How can a small helical protein grip a surface where greasy side chains lie among charged ones? It has to cover the nonpolar patches while leaving nearby charges either a partner or access to water. That is the problem posed by this site, mostly strands and their adjoining loops, on a thioesterase domain-containing protein from Sphingomonadaceae. All structures and binding effects here are computed, not measured, and may be mistaken.

Target: MSDAASLATIMEVNAASGFNGFAGFEVLHAADGRAEIGVKARPELLQYAGLLHAGALGALIDVSCGFAAATLAGRIVVVQYSVRCYRPASGERFIARAHVVKAGRRQLFVEAEIFALNEGGEVLVAGGDAVLMPH

Starting binder: MSWEEYVYRLMERVANVQPSTATAEEFLERIKEQRINDARVLVLLDAEERGEELSKEELEKKIEEVKAYIRKVKKEVLAKR

Predicted structure:
Amino acid sequence: MSDAASLATIMEVNAASGFNGFAGFEVLHAADGRAEIGVKARPELLQYAGLLHAGALGALIDVSCGFAAATLAGRIVVVQYSVRCYRPASGERFIARAHVVKAGRRQLFVEAEIFALNEGGEVLVAGGDAVLMPH
Amino acid sequence: MSWEEYVYRLMERVANVQPSTATAEEFLERIKEQRINDARVLVLLDAEERGEELSKEELEKKIEEVKAYIRKVKKEVLAKR
């Protein structure tokens, strides 16, 4: 029986993840079925043409949706997620914003969007969604 | 958020992004099956919220409604461009 995760718990989980630490993911917000994850564009995360790697976009969808779901359902596992690449992911920083669209006893459906941050503001570069199960 | 709201909002957003090598119509068509599957999950979650469990027949009927709605929304969001 898992309790809804607090921001503090989510920050601890993020810090304990070797991959999240490698990628430099920052938990900017996590409460009430929502989560926001930030990351700086680093060479290790870029694809050959200098855009954020689609794998990194996928990781942002996976992590942000998981944390959003955890704020309502506690421990969860991701069953599937999708990534839609809308625009070239060019920017100095990226923010993934996830929100639980609907939650049930056996699964949650969560949506996330990824924005590139540049001098002129935010540009939507990718989106995705995930199905998660309480664990 | 209802499955109708989710479908509409997502397809509208997709229609407003323009990959350099594809039109909005082509992109919407390529993701159509995924949207039907997403709606299926949301339809089941909506039923659970109401305390209901859909039979196979009821679910299939609802999925046909989803398909019809997706076609309608595709036309609407493309016409707004």
């Amino acid at each position: 029986m898992s309790d809804a995760a607090s921001l503090a718990t989510i920050m601890e989980v993020n810090a304990a993840s070797g991959f999240n630490g490698f990628a430099g993911f920052e938990v900017l917000h996590a409460a009430d079925g929502r989560a926001e994850i930030g990351v700086k564009a680093r060479p290790e995360l870029l694809q050959y043409a200098g855009l954020l790697h689609a794998g990194a976009l996928g990781a942002l969808i996976d992590v942000s949706c998981g944390f959003a779901a955890a704020t309502l359902a506690g421990r969860i596992v991701v069953v599937q997620y999708s990534v839609r690449c809308y625009r070239p992911a060019s920017g100095e920083r990226f923010i993934a914003r996830a929100h639980v669209v609907k939650a049930g006893r056996r699964q949650l459906f969560v949506e996330a969007e990824i924005f590139a941050l540049n001098e002129g503001g935010e540009v939507l570069v990718a989106g995705g969604d995930a199905v998660l199960m309480p664990h | 958020m209802s499955w109708e709201e989710y479908v509409y909002r997502l397809m509208e957003r997709v229609a407003n992004v323009q990959p350099s090598t594809a039109t909005a119509e082509e992109f919407l068509e390529r993701i159509k099956e995924q949207r039907i599957n997403d709606a299926r999950v949301l339809v089941l979650l909506d039923a659970e919220e109401r305390g209901e469990e859909l039979s196979k027949e009821e679910l299939e009927k609802k999925i046909e409604e989803v398909k019809a709605y997706i076609r309608k929304v595709k036309k609407e969001v493309l016409a707004k461009r």

The binder has 81 residues, and every residue cited from 82 upward belongs to the target. Each candidate carries one or more swaps and is compared with the parent sequence, the best design so far.

Q: What does L10->Q do in the binder's first helix?

A: It ranks higher and becomes the parent sequence. Glutamine lies against target R84 as leucine did. Elsewhere, binder F27 reaches R84 and Q34 hydrogen-bonds to S82, while R35 loses both its salt bridge to D129 and its closeness to the like-charged R84. The benefit may come from this rearrangement.

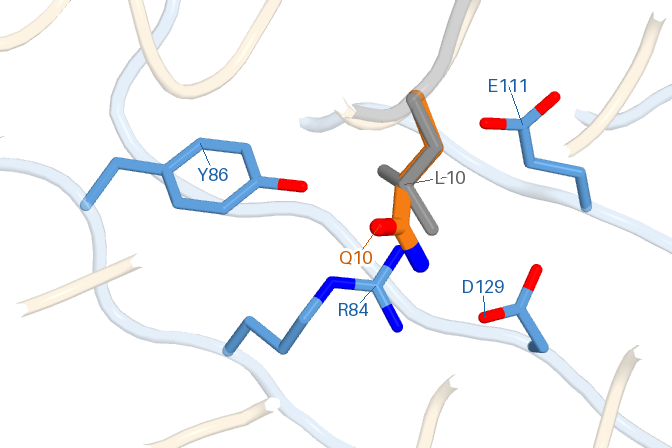
L10->Q, with the old side chain gray, the new one orange, and target R84, Y86, E111 and D129 blue. Only one of the repeated predictions is pictured each time, with dashes for its possible hydrogen bonds; the text counts only contacts that most of the models share.

Q: How does E33->P, in the second helix, fare?

A: It ranks far lower, with no reliable bound arrangement. E33 has no lasting target contact, so the likely cause is structural: proline lacks the backbone NH that a helix needs for hydrogen bonding.

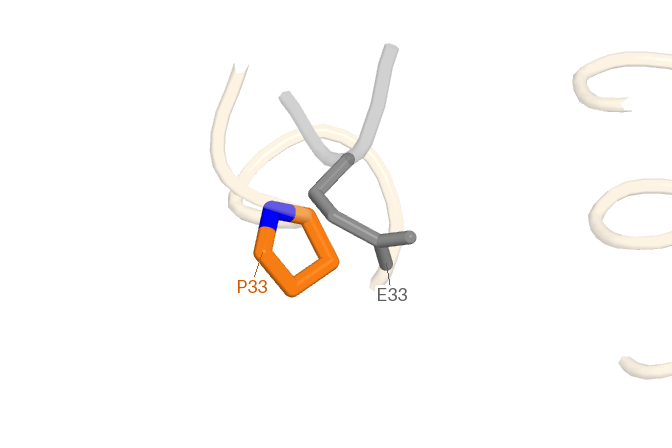
E33->P, with no target residue near enough to draw.

Q: What follows from L45->A?

A: The candidate is expected to be a much weaker binder. Alanine still touches target K102, but binder Q10 and F27 leave R84, and M1 loses its backbone hydrogen bond to V101. A new salt bridge from E48 to R106 does not compensate. Leucine's bulk probably helps seat the whole helix.

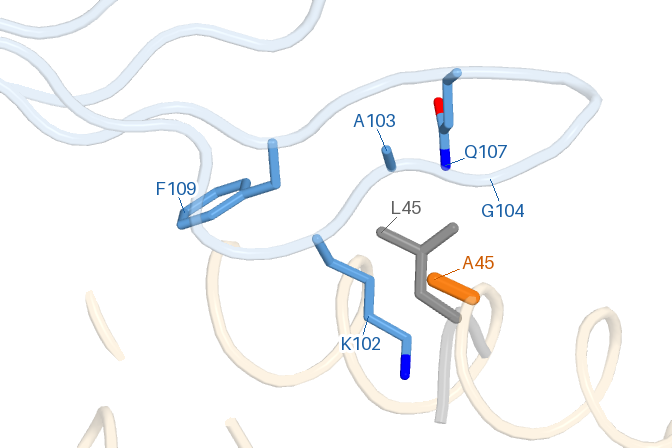
L45->A beside target K102, G104, Q107 and F109.

Q: And L42->Y?

A: This ranks far lower. Leucine rests on target V101 and F109, whereas the tyrosine version has no dependable placement. A larger ring with a polar hydroxyl plausibly fits this greasy patch poorly.

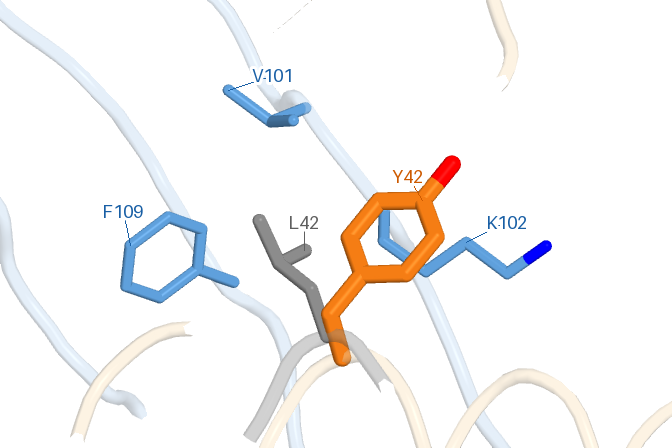
L42->Y beside target V101, K102 and F109.

Q: What happens with R9->Y + Q10->R + L45->D?

A: The candidate ranks lower, and the binder shifts. Y9 trades salt bridges with target E111 and E113 for contacts with H99 and V101. R10 leaves R84 to pair with E111 and D129, and D45 leaves K102 for R105 and R106. Binder Y6 loses its hydrogen bond to D129. New charge pairs evidently need not improve a design, though no single swap can be blamed.

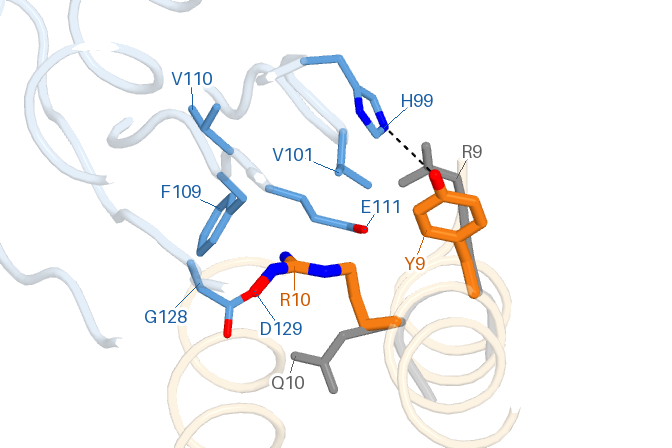
Q10->R and R9->Y near target H99, V101, E111 and D129, with the old binder laid onto the new pose.

Q: Where does Q10->L + E33->P + K62->R land?

A: It ranks far lower and finds no convincing pose. Of the original residues, only Q10 steadily touches the target, at R84. Proline 33 was damaging alone and could explain this result, so little is learned about the other swaps.

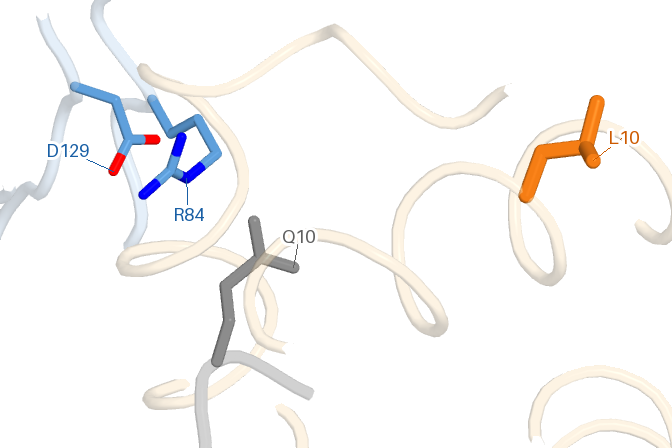
Q10->L near target R84 and D129, with the variant laid onto the earlier pose.

Q: What about R9->S + V41->L + E48->D?

A: A much weaker binder is expected, with no trustworthy pose. Serine cannot reproduce R9's salt bridges to target E111 and E113. Leucine may crowd V41's place on F109 and V131, and aspartate may be too short for E48's hydrogen bond to the R105 backbone. Any of these could contribute.

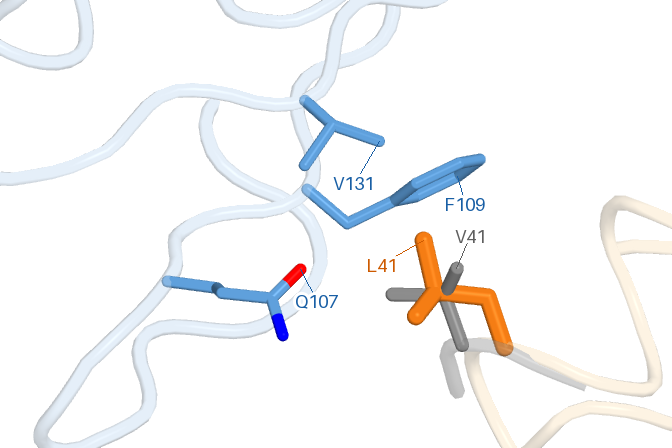
V41->L beside target Q107, F109 and V131.

Q: How does V17->F + Q18->E + I31->Q compare?

A: It ranks lower. F17 keeps valine's contacts with target Y86, R87 and L124 but loses the backbone hydrogen bond to R87. E18 gives up glutamine's bond to the Y86 backbone, and Q31 only grazes R84, where isoleucine packed. These losses seem to outweigh new hydrogen bonds from binder Q10 to R84 and E111.

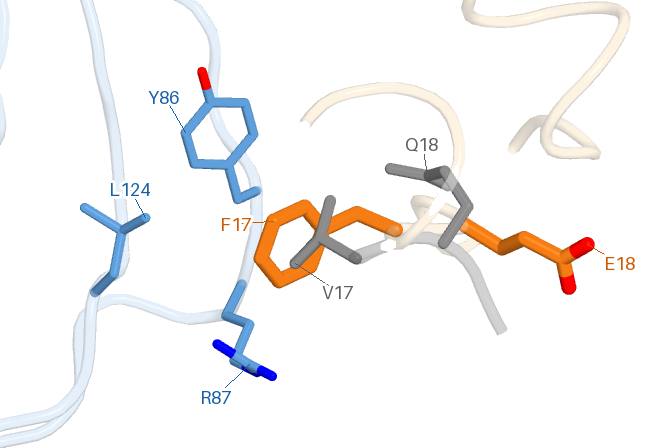
V17->F and Q18->E near target Y86, R87 and L124, with the old binder laid onto the new pose.

Q: What is the effect of E48->Q, toward the end of the second helix?

A: The candidate is expected to be a much weaker binder. Glutamate lies on target G104 and hydrogen-bonds to the R105 backbone, while glutamine merely brushes R105 and R106. Farther away, binder V17 leaves Y86, and Q10 and F27 leave R84. The two side chains are similar in size, so negative charge probably matters beside this arginine-bearing loop.

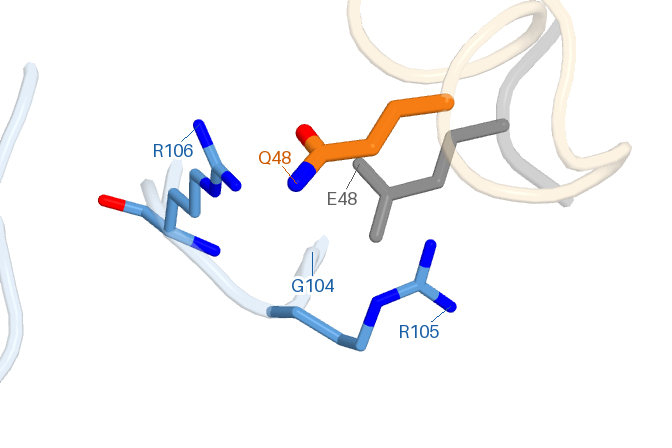
E48->Q beside target G104, R105 and R106.

Q: What comes of R13->K + D46->Y + E49->I?

A: It ranks far lower, and its placement is uncertain. D46 and E49 both form salt bridges with target K102, which neither replacement can do. Lysine keeps R13's charge but has less reach toward E113. Losing both acids is a plausible cause, although it is not tested separately.

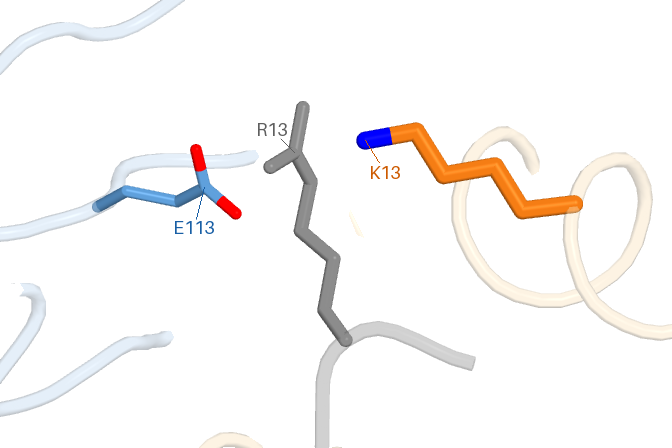
R13->K near target E113, with the variant laid onto the earlier pose.

Q: How does R9->K + V17->L + L45->F turn out?

A: This is expected to be a much weaker binder, and no clear pose emerges. Each swap preserves chemical class but alters shape at a contact: R9 with target E111 and E113, V17 with Y86, R87 and L124, and L45 with K102. At least one of these spots seems sensitive to shape.

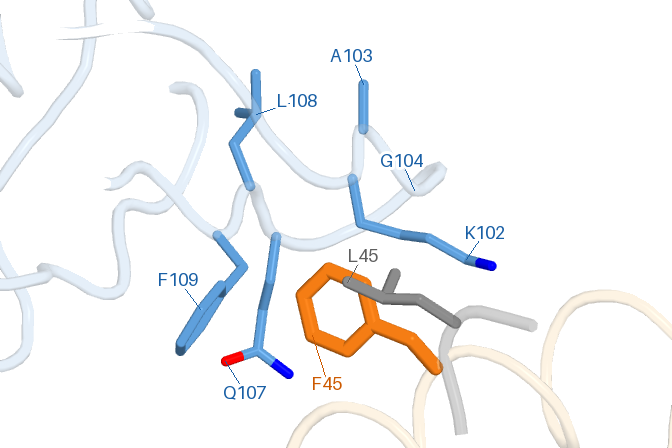
L45->F beside target K102, G104, Q107 and F109.

Q: What does M1->D + E4->K + L44->A do?

A: It ranks higher and is the new parent sequence. D1 gives up methionine's packing and backbone hydrogen bond with target V101, and binder Q34 stops packing against S82. Positions 4 and 44 have no steady target contact before or after. The contacts do not explain the gain, though aspartate near a helix's start and alanine within one can stabilize a fold.

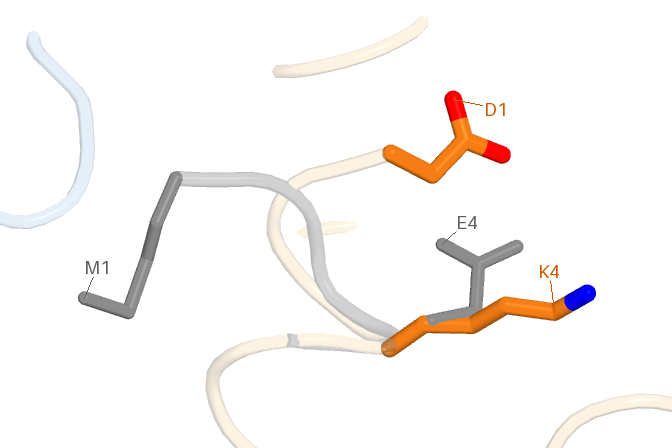
M1->D and E4->K, with the old binder laid onto the new pose and no target residue near enough to draw.

Q: What is the result of Q18->D + P19->T + V41->A?

A: The candidate ranks far lower. D18 touches target R87 but loses the hydrogen bond to the Y86 backbone, and T19 drops proline's faint contact with R87. A41 only skims Q107 and F109, where valine covered F109 and V131. Binder V17 and I31 lose contacts too, suggesting a looser fit in both regions.

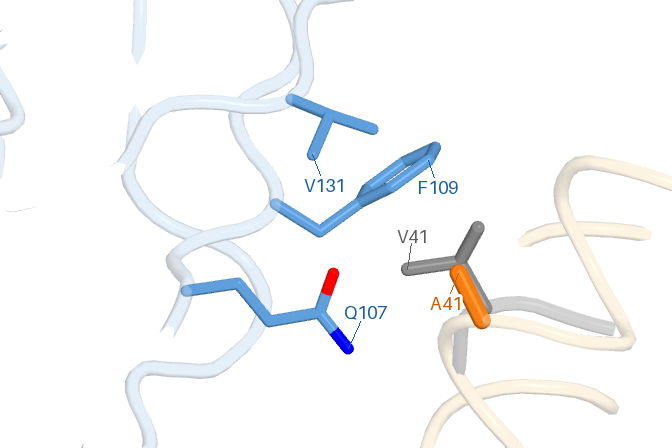
V41->A beside target Q107, F109 and V131.

Q: And Q10->L + Q34->E + R35->I?

A: This is expected to be a stronger binder and takes over as the parent sequence. L10 packs against target R84 as glutamine did, and position 35 has no steady contact either way. E34 keeps the hydrogen bond to S82 and gains a salt bridge with R84, despite lying near the negative D129. That bridge may help, but the swaps share the credit. Since leucine returns, glutamine's earlier advantage may depend on its neighbors.

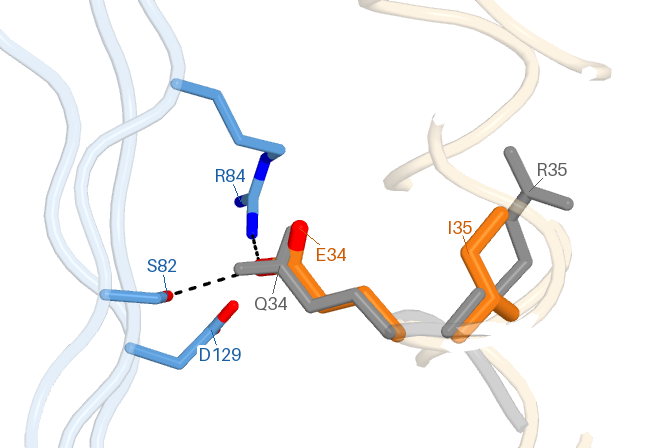
Q34->E and R35->I near target S82, R84 and D129.

Q: How does E34->S + D38->L + E48->K perform?

A: It ranks far lower. S34 loses hold of target S82 and R84, and K48 loses G104 and R105, consistent with repulsion from the positive loop. L38 stays on F109 and removes aspartate's like-charge pairing with D129, but any benefit is hidden by the accompanying changes.

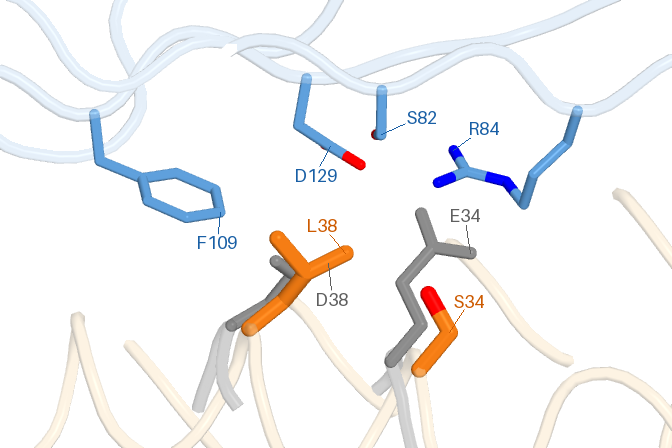
D38->L and E34->S near target S82, R84, F109 and D129.

Q: What does V14->I change in the first helix?

A: It ranks about the same, so the parent sequence stays. Both side chains rest on target Y86, while binder I31 loses contact with R84. The extra carbon seems tolerated without adding anything.

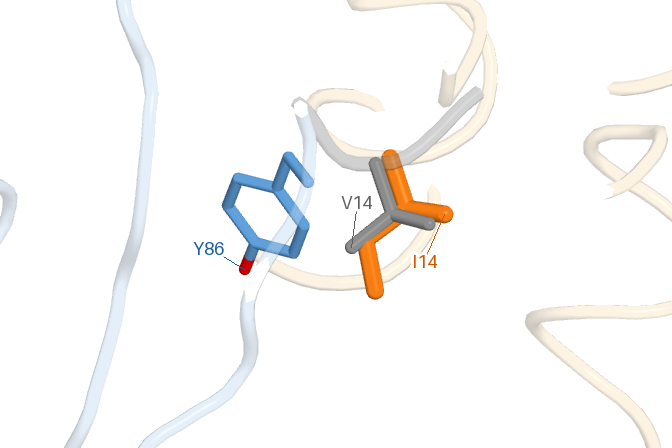
V14->I beside target Y86.

The best design carries M1->D + E4->K + Q34->E + R35->I + L44->A, with leucine restored at position 10. It ranks far higher than the start, and its interface is predicted with confidence.

Final binder: DSWKEYVYRLMERVANVQPSTATAEEFLERIKEEIINDARVLVALDAEERGEELSKEELEKKIEEVKAYIRKVKKEVLAKR

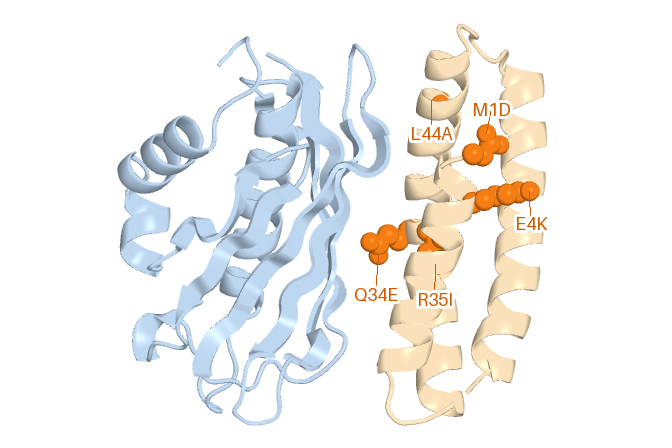
The final complex, with the target pale blue, the binder pale orange, and side chains that differ from the start as orange spheres.

For this target, the predictions favor medium-sized aliphatic side chains along the binder's second helix: V41 and L42 over target F109, V131 and V101, and L45 against K102 and Q107. Binder V14, V17 and F27 gather around Y86, with Q18 bonding to its backbone, while L10 and I31 pack against R84. Y6 covers F109 and hydrogen-bonds to D129.

Around this packing, the favored charges complement the target's: binder R9 and R13 face E111 and E113, E34 faces R84, D46 and E49 face K102, and E48 meets the R105 loop. Single swaps give the clearest warnings, which are to avoid proline at 33, tyrosine at 42, alanine at 45 and loss of the charge at 48. The other preferences rest on modelled contacts and combined swaps, and are less certain.